# Shaping a minibinder against a translation elongation factor-like protein

The target, a translation elongation factor-like protein or one domain of it: MEEEQAQKDFGEEVGKVTHFFANINVAVIKLTEGELEDGDTIRIKGATTDFEQDVKSMQIDHEDIEKAEKGQEFGMKVKDRVRKHDKVYKT

The starting minibinder, 89 residues long: SLRRILRIVERELERMFAGMTNEEIERWNERRTERFDRLMDRLREAVEERREDGADPEEVDAQQEAANQLVYFFWNVYQIVKTIIFKRQ

Modelled complex:
Amino acid sequence: MEEEQAQKDFGEEVGKVTHFFANINVAVIKLTEGELEDGDTIRIKGATTDFEQDVKSMQIDHEDIEKAEKGQEFGMKVKDRVRKHDKVYKT
Amino acid sequence: SLRRILRIVERELERMFAGMTNEEIERWNERRTERFDRLMDRLREAVEERREDGADPEEVDAQQEAANQLVYFFWNVYQIVKTIIFKRQ
Repeated sequence: MEEEQAQKDFGEEVGKVTHFFANINVAVIKLTEGELEDGDTIRIKGATTDFEQDVKSMQIDHEDIEKAEKGQEFGMKVKDRVRKHDKVYKT
Repeated sequence: SLRRILRIVERELERMFAGMTNEEIERWNERRTERFDRLMDRLREAVEERREDGADPEEVDAQQEAANQLVYFFWNVYQIVKTIIFKRQ
């Protein structure tokens, strides 16, 4: 599927990356607006970062969660390197 | 077991944090995380250098796995710190 619109239309900004554990590919994300659920699609974008992936395996306090809400900070496996301050968009 | 070790770590962190504000705990966690990141960057570079120098692939893979386990442990402790801060708000 061609996603020309995804490159120009980032969707709703919902959060930002606050940390990245490179060896295990876990991004820590602070949700600043809206909500995320398992199965949503997000775009992570910053100066050196631009990719989309499905939301799954979100974790808080060592437990998987199905939904993240505004104000929560959670860990998630990401398919590529991300950097602190990269923006997270719900598409 | 990892679960028992993490419970010990949690108790020690709570004791250490008893005299600290959440802002102080956040700053402490930020500084330790930055230091850890720099250490792990150097370790990854060193391991990659050994691979490029022709070291035994099995040895290099074991070193990478050991590094991954260190990061995994740090991530678990990181979650404990964040939970302590959250519960105190």

The site spans several strands and loops of the target. F21, V26 and V28 form a hydrophobic patch with I24, bordered by the more polar H19 and N23, while another loop carries Q59, I60, D61 and H62. The binder lays helix 3 across this surface, and helix 2 reaches target H19, N23 and K84.

Each round makes substitutions in the working design, the best variant so far, and is judged against it. All structures and binding effects here are computed, and only experiments could confirm them.

## The strand face around target H19 and F21

Round 1 makes D37N+F74L, and predicted affinity is lower. Binder D37 hydrogen bonds to target H19, whereas N37 gives up that bond and rests against target F21. At binder position 74, leucine still touches F21. Either the missing bond or the missing aromatic ring could be responsible.

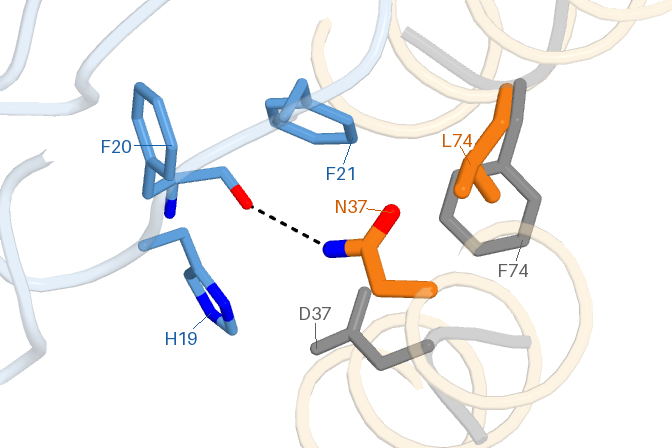
D37N+F74L beside target H19, F20 and F21, with old side chains gray, new ones orange and target residues blue. Here and below, any dashes link polar atoms that lie close in one sampled model; the description keeps to bonds found in a majority of the models.

Y78I, in round 2, also lowers predicted affinity. The tyrosine on helix 3 spans target F21 and V28, but isoleucine reaches only F21. Other contacts disappear too, including the hydrogen bond from binder N68 to target N23. A short, branched side chain seems to cover this surface less well than a ring.

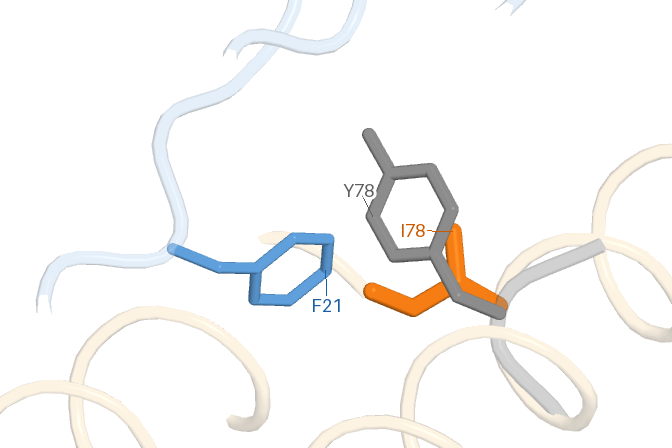
Y78I near target F21, with the old binder laid onto the new pose.

With W75F in round 3, predicted affinity is much higher. Phenylalanine on helix 3 keeps the tryptophan's contacts with target F21, I24, V26, V28 and G75, and adds Q59. Around target H62, binder Y72 gains a hydrogen bond as N76 and Q79 give some up, and binder R3 forms a salt bridge with target E63. The smaller ring may let the helix settle more comfortably. W75F enters the working design.

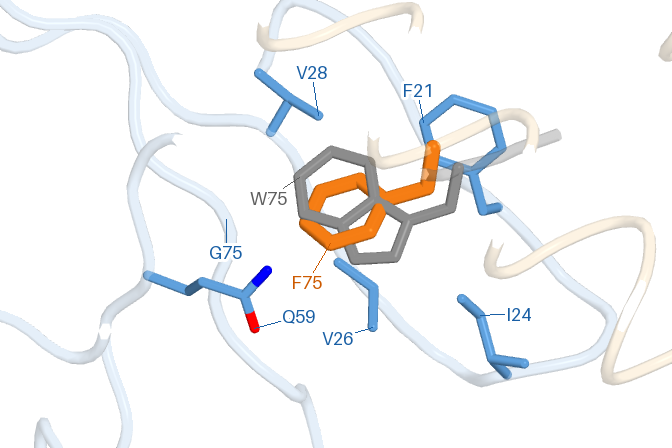
W75F among target F21, I24, V26, V28, Q59 and G75.

Round 4 tries T33H+R44Y on helix 2 and gives much lower predicted affinity. Beforehand, binder T33 lies against target H19 and binder R44 hydrogen bonds to target N23. The variant cannot be placed reliably on the target, so there are no new contacts to interpret. Either ring might crowd this edge of the site.

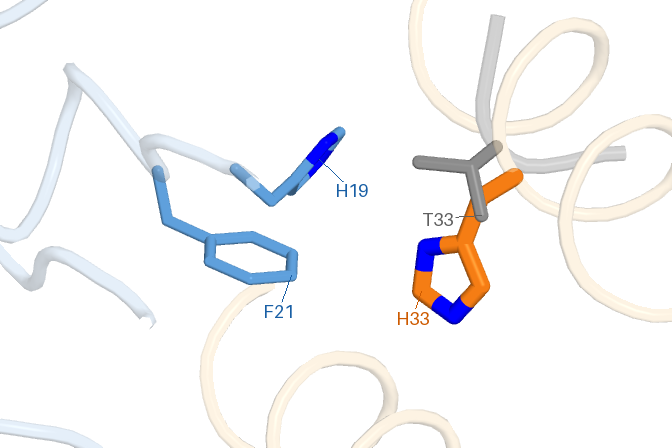
T33H with target H19 and F21.

## The target's H62 loop and hydrophobic patch

Predicted affinity falls with L2S in round 5. The leucine on helix 1 leans on target H62, which serine only grazes, and binder Y72 loses its hold on the same histidine. The leucine probably helps enclose H62 in a way that a small polar group cannot.

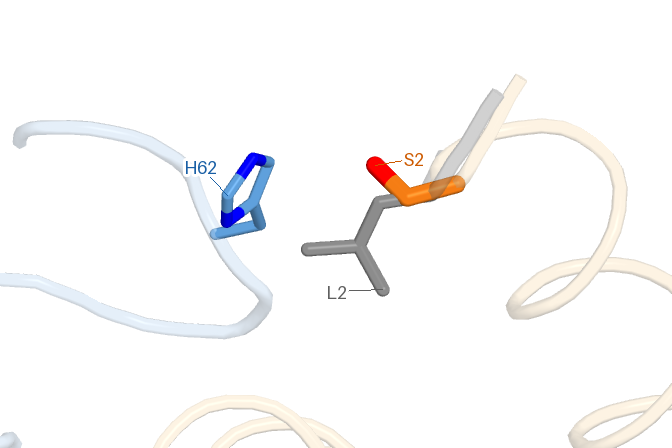
L2S next to target H62.

Round 6 combines L6I+F75A, and predicted affinity is far lower. On helix 1, isoleucine preserves the leucine's contact with target H62. Alanine at binder position 75, however, retains only target F21 from the broad patch that phenylalanine covers. That vacated space is the likelier cause, although the pair does not isolate it.

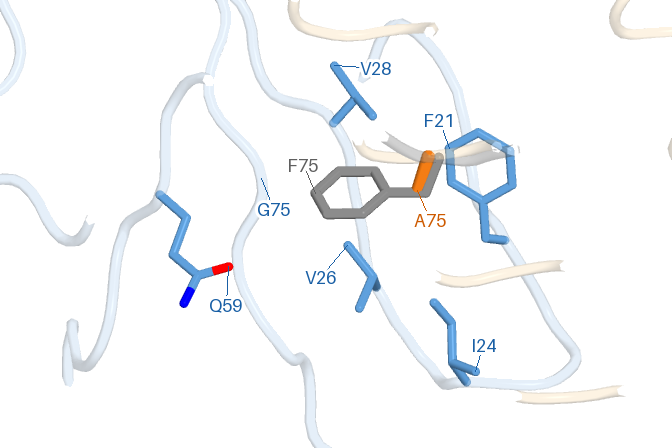
F75A facing target F21, I24, V26, V28, Q59 and G75.

Q79I, in round 7, raises predicted affinity. The glutamine on helix 3 hydrogen bonds to the backbone of target D61, while isoleucine instead nestles against the target's V28, I60 and F74. An exposed hydrogen bond competes with water, so burying nonpolar surface is plausibly the better trade here. The working design now carries W75F+Q79I.

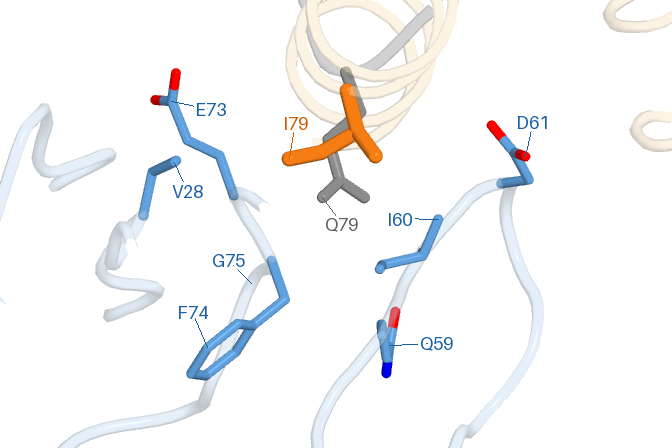
Q79I with nearby target residues, including V28, I60, D61 and F74.

## The end of helix 3 and the flanks of the site

In round 8, Y78F+F86Y leaves predicted affinity about the same. Binder position 78 touches target H19, F21 and V28 with either ring, and position 86 stays against target G71 and Q72. One hydroxyl is removed and another added, and neither appears important to the packing. The pair is not kept.

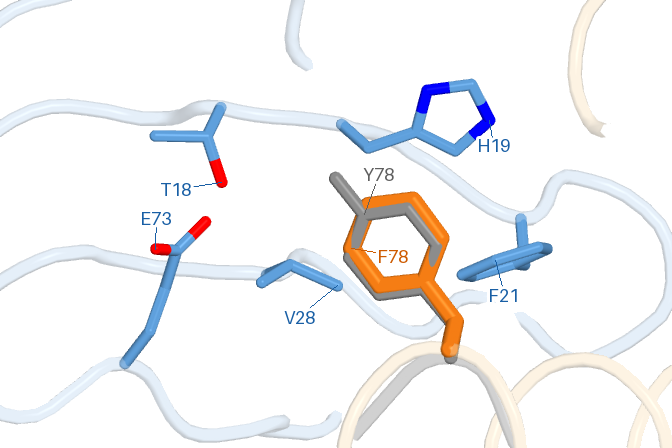
Y78F near target T18, H19, F21, V28 and E73.

Round 9 introduces F86D, for lower predicted affinity. The phenylalanine lies over target G71 and Q72, whereas aspartate hardly reaches G71. The salt bridge between binder K82 and target E73 also breaks. Besides removing a packing surface, the new negative charge may draw K82, a helical turn away, from its partner.

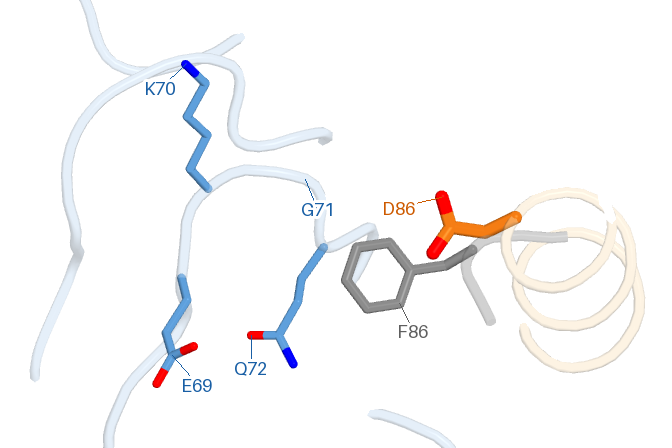
F86D beside target E69, K70, G71 and Q72.

Predicted affinity drops sharply with D37P+I80A in round 10. Proline forfeits the hydrogen bond to target H19, and binder T33 and N68 lose touch with target H19 and N23, respectively. Binder position 80 only brushes target D61 before and after. Proline is the stronger suspect, since it lacks the backbone hydrogen bond donor that a regular helix needs and could distort helix 2.

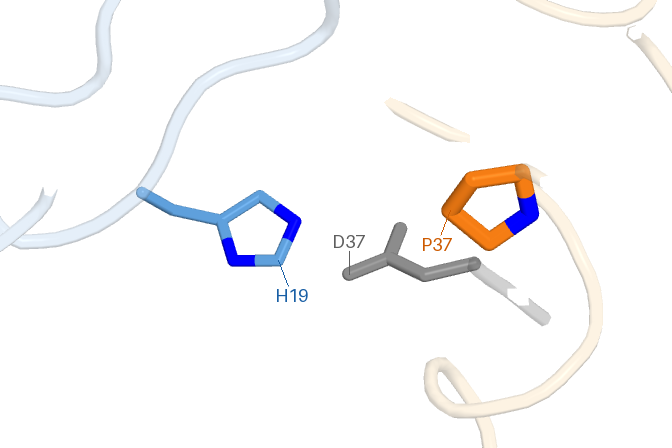
D37P opposite target H19.

## Along helix 3

Round 11 tests N68W, and predicted affinity goes down. Asparagine both touches and hydrogen bonds to target N23. Tryptophan extends the packing to target I24 but makes no such bond, which suggests that a compact polar partner suits this loop better than extra bulk.

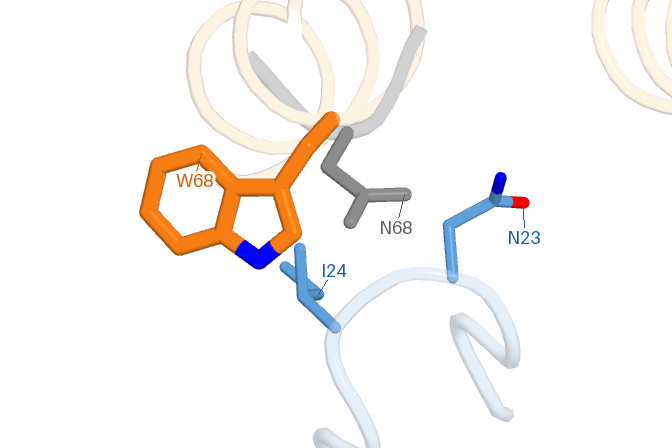
N68W alongside target N23 and I24.

L6I+F75L yields lower predicted affinity in round 12. Leucine at binder position 75 holds on to target F21 and V26 but misses I24, V28 and G75. This time binder I6 also slips away from target H62, so either substitution may contribute. Taken with the alanine and tryptophan variants, the result suggests that position 75 has a preferred size and shape, close to phenylalanine's.

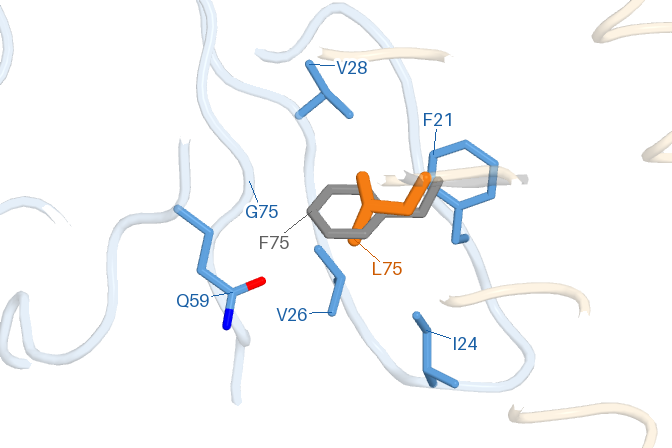
F75L amid target F21, I24, V26, V28, Q59 and G75.

Round 13 makes F86Y alone, with essentially no change in predicted affinity. Tyrosine covers target G71 and Q72 just as phenylalanine does. Set beside F86D, this implies that a polar group is acceptable here when it comes on a neutral ring. The working design retains F86.

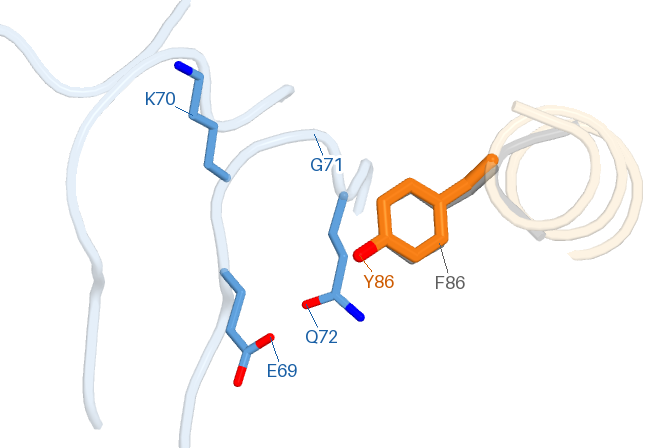
F86Y next to target E69, K70, G71 and Q72.

Predicted affinity holds steady with A67L in round 14. Alanine is only marginally in touch with target N23, and leucine finds no lasting partner. Neighbouring binder N68 trades its hydrogen bond to N23 for packing on target I24. The added hydrophobic bulk seems to have nothing to lie against, and it is left out.

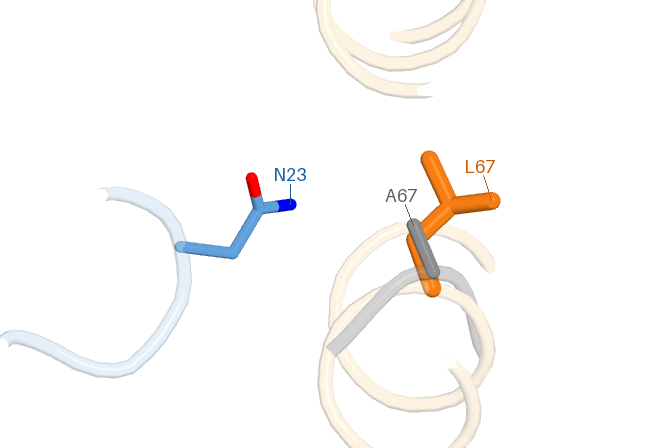
A67L near target N23.

Round 15 brings I80E, and predicted affinity is again about level. Isoleucine scarcely meets target D61, while glutamate puts a negative charge close to that acidic residue. Repulsion might be expected, and the contacts do not explain why no penalty appears. I80 stays.

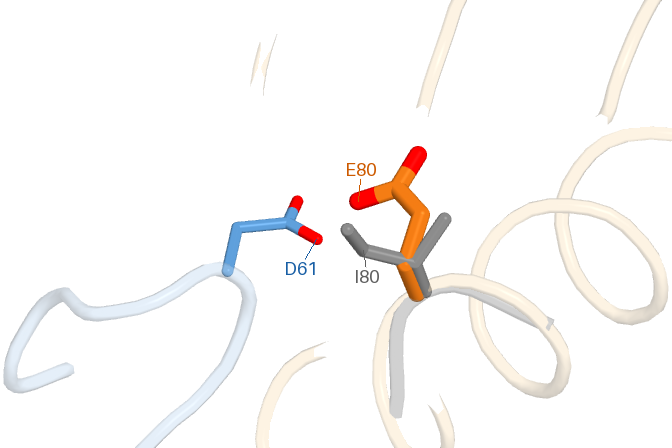
I80E beside target D61.

## The loops carrying target N23 and D61

With E10R+R44N in round 16, predicted affinity is higher. Binder E10 on helix 1 has no stable partner on the target, but arginine forms a salt bridge with target D61. On helix 2, asparagine maintains the hydrogen bond that R44 makes to target N23. The new charge pair is a plausible explanation, though neither substitution is tested alone. Both join the working design.

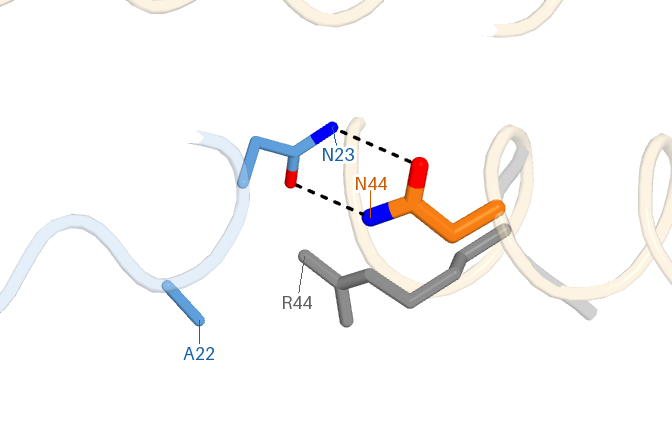
R44N with target A22 and N23.

Round 17, V71E+Y78F, gives similar predicted affinity. Binder V71 sits against target F21, N23 and I24. Glutamate still lies along F21 and N23, and hydrogen bonds to the backbone of N23 and I24, which may offset the cost of partly burying a charge. Binder F78 keeps the tyrosine's contacts with target F21 and V28 and also touches H19. Neither substitution is carried forward.

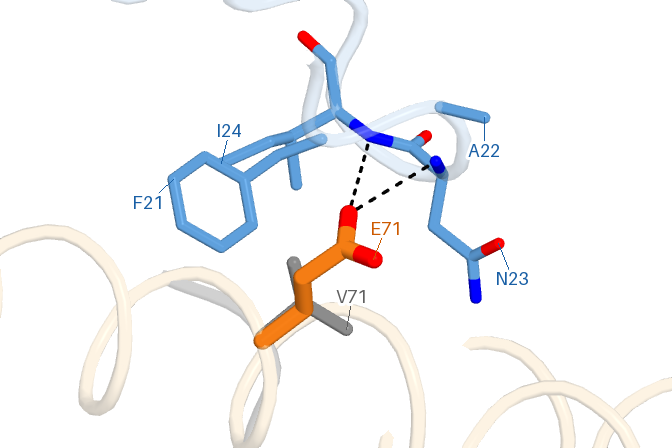
V71E against target F21, A22, N23 and I24.

In round 18, Y72N makes little difference to predicted affinity. The tyrosine on helix 3 touches target I24 and H62 and hydrogen bonds to Q59 and H62. Asparagine keeps only I24, and binder N76 lets go of H62 as well. These losses do not account for the even outcome, a reminder that a modelled contact need not contribute much. The working design keeps Y72.

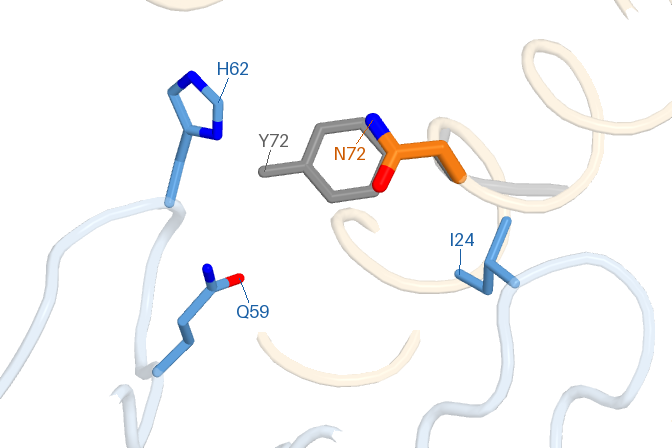
Y72N near target I24, Q59 and H62.

## The whole interface

The best design overall carries E10R+R44N+W75F+Q79I. Its predicted affinity is much higher than that of the starting design, and its interface is modelled with confidence.

Its sequence: SLRRILRIVRRELERMFAGMTNEEIERWNERRTERFDRLMDRLNEAVEERREDGADPEEVDAQQEAANQLVYFFFNVYIIVKTIIFKRQ

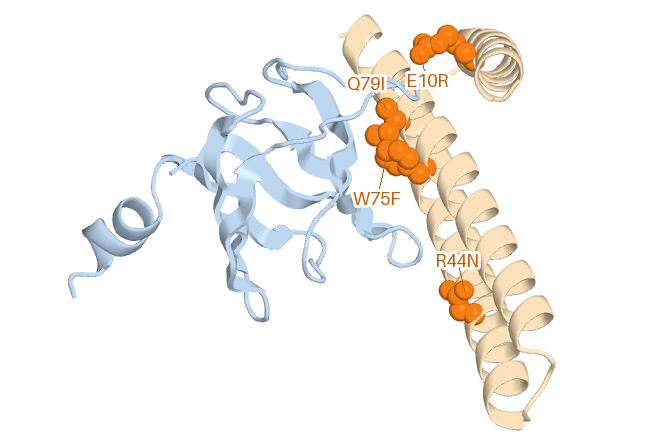
The final complex, with the target pale blue, the binder pale orange and the side chains of E10R, R44N, W75F and Q79I as orange spheres.

The predictions favor a well-fitted hydrophobic centre on helix 3. The clearest gains come from phenylalanine at binder position 75, over target F21, I24, V26 and V28, and isoleucine at position 79, against target V28, I60 and F74. Aromatic rings at binder positions 78 and 86 extend that surface, and either phenylalanine or tyrosine appears to serve.

Around the centre, they favor matched polar partners: binder D37 for target H19, binder N44 and N68 for target N23, and binder R10 and K82 for the target's acidic D61 and E73. Much of this evidence comes from paired substitutions or indirect changes, so it is less certain. Leucine at binder position 2 is preferred to serine beside target H62, while binder positions 67, 71, 72 and 80 tolerate the replacements tried.

The predictions argue against tryptophan or a small side chain at binder position 75, loss of the ring at 78 or 86, and a bulky replacement for N68. Proline at 37 and the combination T33H+R44Y are also best avoided, as both appear in variants with much lower predicted affinity.